# Minibinder edits against lysine N-acyltransferase MbtK

Target, MbtK from Actinomycetes: MTTTRNTTTPGHAAATGTHLPAGLFTLRPGDPGTDTPLVHTWMNDPEVARFWEMPHPADRIGRYLRDQHTSSHSAPYLGCLDGTPMSYWELYRADLDPLARHYTARPHDAGVHLLLGPARHRGRGLGAQLLRAVSDWQLAADPRAERVVAEPDVRNTRSVRAFRRAGFGIEQEIELPDKRAVLMVRERS

Starting binder, 64 residues: MRRLSRRERRRFRREYDVERKAYMELYHSGGDSEALEEQGRRLNDVLDRYEREAGDERLFFLPR

This is the structural model for those sequences.
Amino acid sequence: MTTTRNTTTPGHAAATGTHLPAGLFTLRPGDPGTDTPLVHTWMNDPEVARFWEMPHPADRIGRYLRDQHTSSHSAPYLGCLDGTPMSYWELYRADLDPLARHYTARPHDAGVHLLLGPARHRGRGLGAQLLRAVSDWQLAADPRAERVVAEPDVRNTRSVRAFRRAGFGIEQEIELPDKRAVLMVRERS
Amino acid sequence: MRRLSRRERRRFRREYDVERKAYMELYHSGGDSEALEEQGRRLNDVLDRYEREAGDERLFFLPR
């Protein structure tokens, strides 16, 4: 089993590494001051934008990252392979997110969203490996979390497959105002 | 802050889809930076209006 961790000191999250076939994967807090140009580029990649749907100007991406950075129940991260940023993550309290109005949320449900930035990292099974590592870290970081949830678009078959390979099961379909999603859940243990 | 009706959400979605498509096309054309900036302002105007109207519904306009 791959050991994962995203906090190492009192009161602060600090990413620790997980060795994957592709390299040492680490997760570090997103910094709106320095990460906006890169995230803006990724979000305007048509493959990313198809389901992430944020092909927006840089100033709005920066504002979005600042909102995530200051949120009390969601936090942005950059995933790095051997120190090189390659993925963007939001780790959040799903029970405190508007998503909770659309499913039977449990207290402390952990939530995850991700995108893989560079095209060379997509479509190669890497997403499943990263998702397993990150969701392991989420469950380790909050012993009260019974599970990790995600809600990919039903049409995003690549994402659904990656979640399944990472140990998430399909719980139900949910109808959101602008998409139909599958609620995918990874239970503790 | 009032919740948008279903009709209002569909209207914003249509306006947003038009402006984001135009933005992406200009972004990827490598073209005129002034045109890209103007299109970015148009897209921002639609998004700003939606945020003023939507309140807690913002999640469903900007999927994660």

The site centred on a target loop running from Glu53 to Pro57, flanked by helices bearing His40, Asn44, Arg60 and Arg63. The binder's two helices lay against this surface, while its C-terminal tail reached toward target Glu90, Pro98, His113 and Pro177. All structures were models, and computation rather than measurement decided whether an edit helped binding, hurt it or left it alone.

Mutant 1. Phe60Tyr, in the binder's tail, was predicted to leave binding about unchanged. Phenylalanine had rested against target His102 and Pro177, whereas tyrosine met Pro177 and Asp178. The added hydroxyl found no hydrogen-bond partner, and the starting design remained the running best.

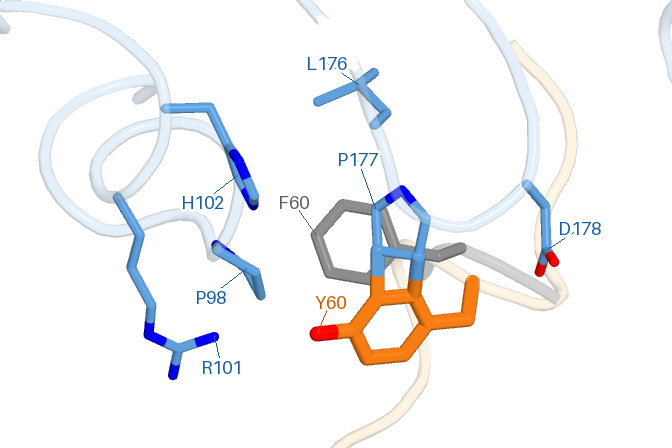
Phe60Tyr near target His102, Pro177 and Asp178, with the old side chain gray, the new one orange and target residues blue. Only one of the repeated predictions is pictured each time, with dashes for its possible hydrogen bonds; the discussion ignores those that don't recur across predictions.

Mutant 2. Phe60Tyr with Arg64Leu was computed to be neutral. Binder Tyr60 touched target Asp178. The terminal arginine's salt bridges to target Glu90 and Asp97 and its contact with His113 gave way to a leucine contact with Leu114, suggesting that those bridges were dispensable. Neither edit was kept.

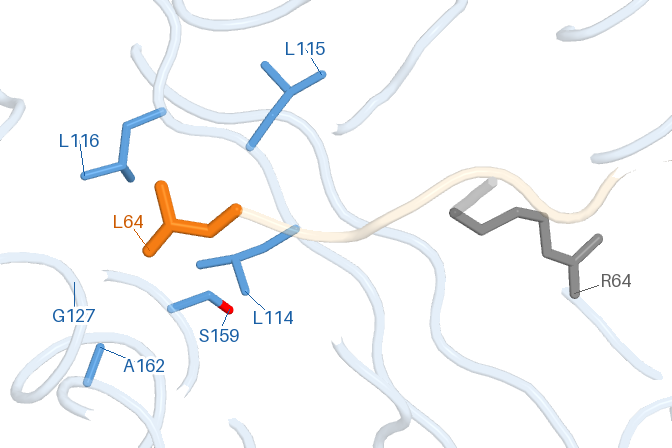
Arg64Leu near target Leu114, Leu115 and Leu116, with the old binder overlaid on the new pose.

Mutant 3. Leu43Met and Leu47Met in the second helix, plus Arg58Met in the tail, were predicted to impair binding and were dropped. Binder residue 43 kept target His56 but lost Pro57, residue 47 still met His56 and Arg60, and residue 58 had no lasting contact either way. Flexible methionine may have fitted less snugly than branched leucine, though no edit was tested alone.

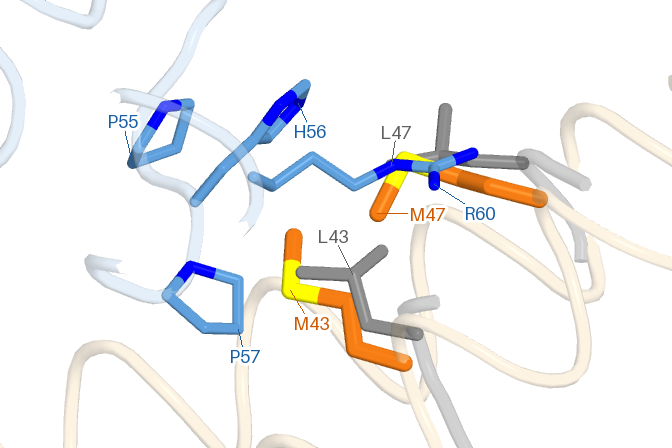
Leu43Met and Leu47Met beside target His56, Pro57 and Arg60.

Mutant 4. For Phe60Met, the predicted effect was negligible, so the running best stood. Methionine retained target Pro177 and exchanged His102 for Pro98. In this placement of the tail, an aromatic ring seemed unnecessary.

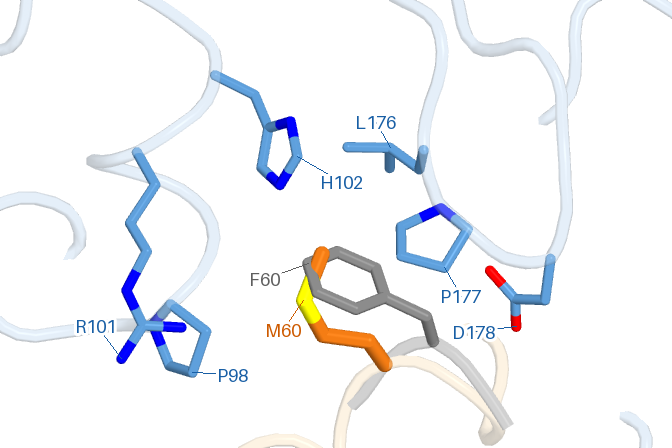
Phe60Met near target Pro98, His102 and Pro177.

Mutant 5. Arg20Tyr and Tyr23Ser in the first helix, with Asn44Glu in the second, were expected to reduce affinity sharply and were rejected. No reliable bound arrangement emerged. In the running best, binder Arg20 had paired with target Glu53, Tyr23 had hydrogen-bonded to His40 and covered Pro55 to Pro57, and binder Asn44 had hydrogen-bonded to Asp59 and Arg60. Losing the positive charge, removing the ring or placing an acid near Asp59 could each have contributed.

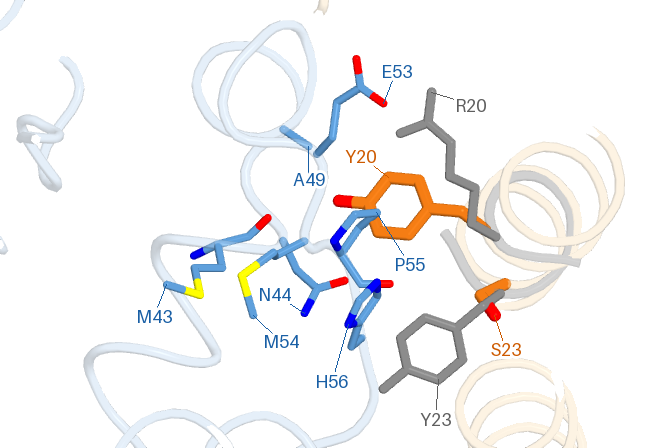
Tyr23Ser and Arg20Tyr, superimposed on the earlier pose, near target Glu53, Pro55 and His56.

Mutant 6. Tyr23Glu, Tyr27Phe and Phe60Val were predicted to diminish binding greatly and were discarded. The model could not place this binder with confidence. Tyr27, in its first helix, had leaned on target His40 and Asn44, which phenylalanine could plausibly also do, while valine shortened the tail's reach toward Pro177. Loss of the binder's Tyr23 ring, shared with mutant 5, was the leading but unproven suspect.

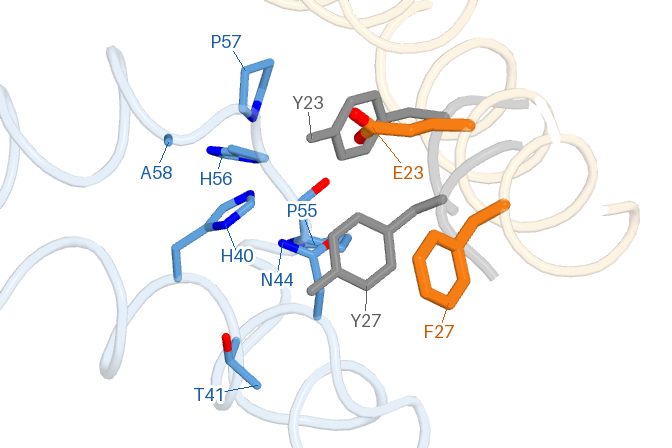
Tyr23Glu and Tyr27Phe, superimposed on the earlier pose, near target His40, Asn44 and Pro55.

Mutant 7. The tail edits Leu59His and Arg64Glu were expected to preserve affinity and were not adopted. Binder residue 59 left target Pro98 and only grazed Asp97 and His113. Residue 64 traded its salt bridges for contact and a backbone hydrogen bond with target Tyr64, while binder Asp56 paired with target Arg101. The tail apparently had several comparable resting places.

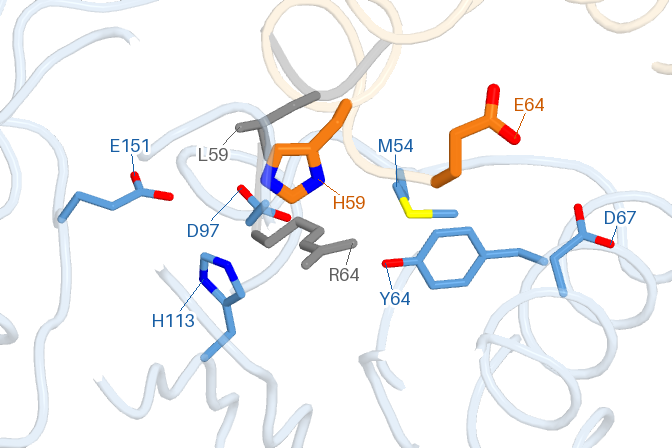
Arg64Glu and Leu59His near target Tyr64, Asp97 and His113, with the old binder overlaid on the new pose.

Mutant 8. Leu43Ala was computed to be strongly unfavorable and was rejected. Leucine had sat against target His56 and Pro57, and with alanine there was no dependable model of the complex. A methyl group was probably too small to fill this nonpolar space.

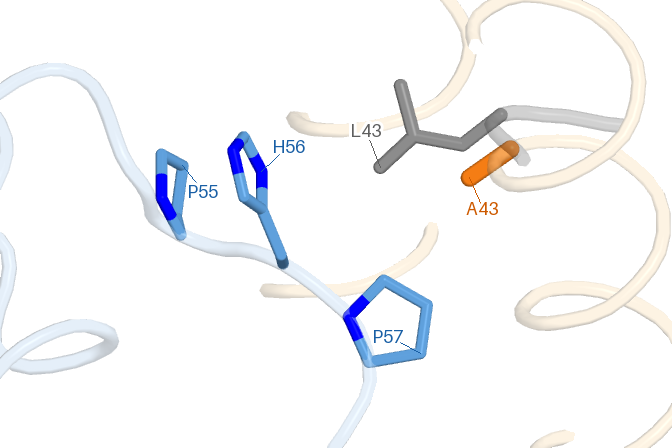
Leu43Ala beside target Pro55, His56 and Pro57.

Mutant 9. Leu62Lys, in the tail, was predicted to improve binding and became the running best. Leucine had made no persistent target contact, but lysine formed a salt bridge with target Glu90 and lay against His113, while binder Arg64 gave up Glu90. Position 62 seemed the better place from which to offer that acid a positive charge.

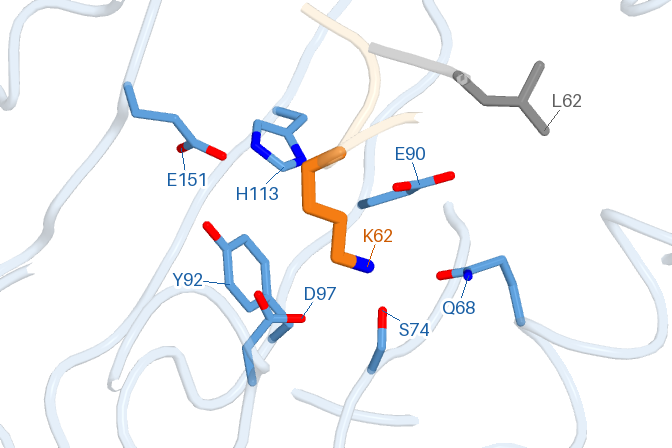
Leu62Lys near target Glu90, Asp97 and His113, with the old binder overlaid on the new pose.

Mutant 10. Phe61Ser, Pro63Gly and Arg64Gly were together predicted to boost binding and joined Lys62 in the running best. Binder Phe61 had covered target residues including Pro98, His102 and Pro177, whereas serine hydrogen-bonded to Glu53 and Asp178. Residue 63 exchanged contact with target Trp52 for a backbone-to-backbone hydrogen bond with Phe51. Residue 64 lost a salt bridge to target Asp178 but escaped the like charge of Lys179, and its backbone bonded to Ser159. Small, flexible residues probably let the tail's main chain settle closer, although their separate contributions were unknown.

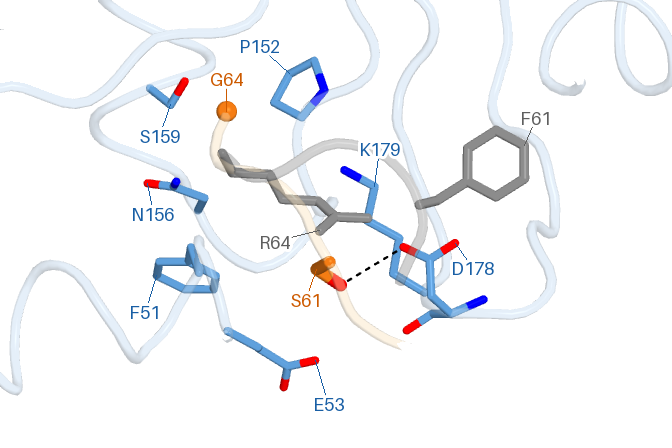
Phe61Ser and Arg64Gly near target Glu53, Ser159, Asp178 and Lys179, with the old binder overlaid on the new pose.

Mutant 11. With Gly40Arg in the second helix and Lys62Arg, the predicted effect was strongly negative, and both were dropped. Binder Gly40 had only brushed target Pro57, while arginine pressed against it and paired with Asp59. Binder Arg62 kept target Glu90, Trp52 and His113 but lost lysine's hydrogen bond to Tyr64. The contacts did not explain so large a decline, though either arginine may have been too bulky.

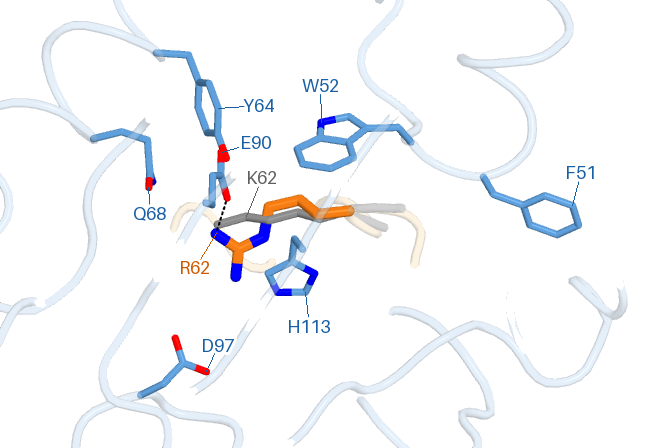
Lys62Arg among target Trp52, Tyr64, Glu90 and His113.

Mutant 12. Glu38Arg and Phe60Glu were expected to reduce affinity and were not kept. Binder residue 38, in the second helix, stayed clear of the target. Phe60 by now lay on target Glu53, Met54 and His56, and its replacement lost His56. Putting an acid beside Glu53 was the likelier cause, even though uncharged replacements had been tolerated in the tail's earlier placement.

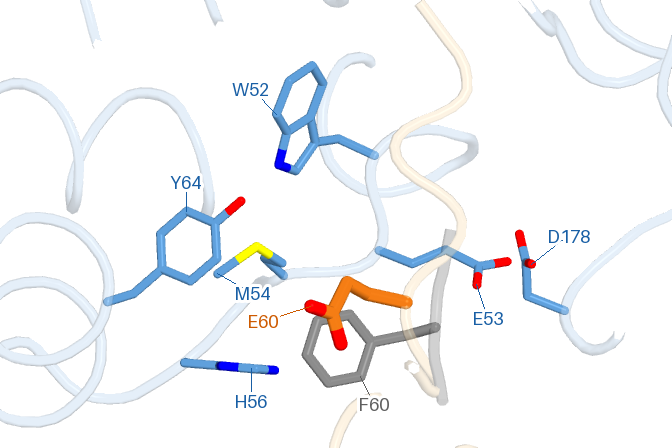
Phe60Glu near target Glu53, Met54 and His56.

Mutant 13. His28Glu and Asp48Glu, one on each helix, were predicted to have little effect on binding, leaving the running best as it was. Binder residue 28 kept target Pro46 but lost its hydrogen bond to the Asn44 backbone. Residue 48 went from salt bridges with target Arg60 and Arg63 to a glancing contact. These polar interactions appeared to be expendable.

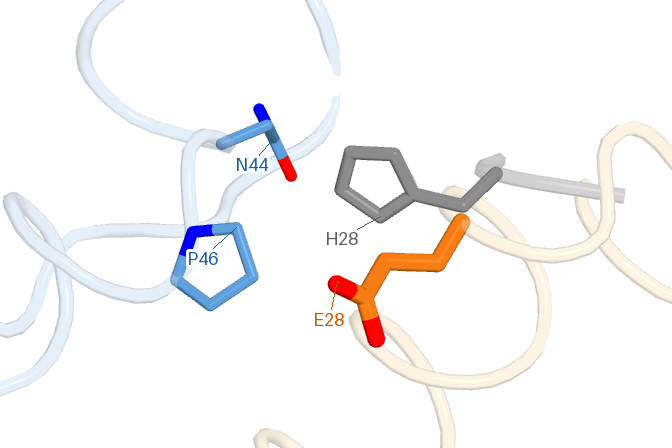
His28Glu beside target Asn44 and Pro46.

Mutant 14. Gly63Lys was computed to be unfavorable, so glycine stayed. Lysine kept the backbone bond to target Phe51 and added contact with Trp52, but binder Ser61 lost its backbone-to-backbone bond with target Glu53, and Phe60 lost Met54. The long side chain probably nudged the neighboring tail out of place.

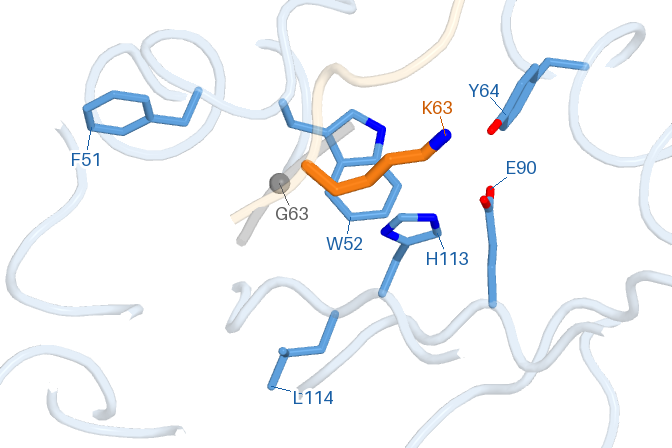
Gly63Lys near target Phe51, Trp52 and Tyr64.

Mutant 15. Tyr16Phe, Leu47Met and Lys62Asn were predicted to impair binding severely and were rejected. In the binder's first helix, Phe16 still touched target His56 but lacked tyrosine's hydrogen bonds to it and to the Glu53 backbone. Met47 kept leucine's partners. Binder Asn62 offered target Glu90 a hydrogen bond in place of a salt bridge and lost Tyr64. The polar losses at 16 and 62 were both plausible causes.

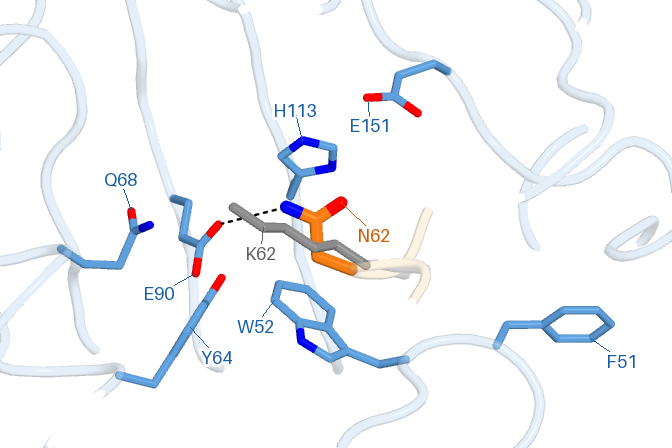
Lys62Asn among target Trp52, Tyr64, Glu90 and His113.

Mutant 16. Tyr16His with Leu43Val was expected to enhance affinity and became the running best. Histidine kept the hydrogen bond to target His56, though it gave up tyrosine's close packing there and the bond to the Glu53 backbone. Valine still reached target His56 and Pro57, and binder Arg13 gained a hydrogen bond to the target Asp178 backbone. The smaller side chains may have let the helices seat better, but neither edit could be credited alone.

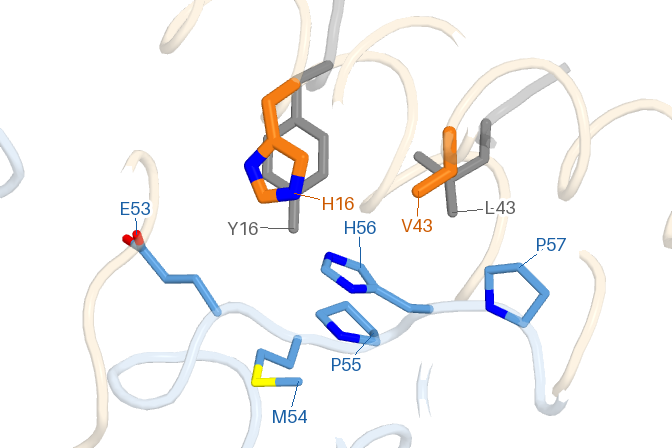
Tyr16His and Leu43Val beside target Glu53, His56 and Pro57.

Mutant 16 was the best design overall, carrying Tyr16His, Leu43Val, Phe61Ser, Leu62Lys, Pro63Gly and Arg64Gly. It had a confidently modelled interface and was predicted to bind far better than the start.

Final binder: MRRLSRRERRRFRREHDVERKAYMELYHSGGDSEALEEQGRRVNDVLDRYEREAGDERLFSKGG

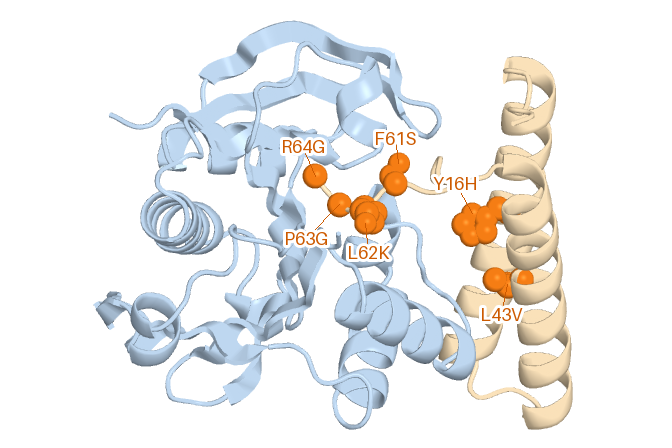
The whole final complex, with the target pale blue, the binder pale orange and side chains that differ from the start as orange spheres.

On the binder's helices, the predictions favored close cover of target Pro55, His56 and Pro57: tyrosine at 23, leucine at 47, and a branched nonpolar residue at 43, where valine sufficed and alanine did not. They also favored a hydrogen-bonding ring at 16 facing target His56. Binder Arg13 and Arg20 paired with target Glu53 in both the starting and final models.

In the binder's tail, the predictions favored lysine at 62 for target Glu90, an uncharged, bulky residue at 60, serine at 61 for target Glu53 and Asp178, and glycines at 63 and 64. They argued against alanine at 43 and lysine at 63 and, on evidence from combined edits only, against removing the ring at 23, placing an acid at 60, adding bulk at 40 or replacing Lys62.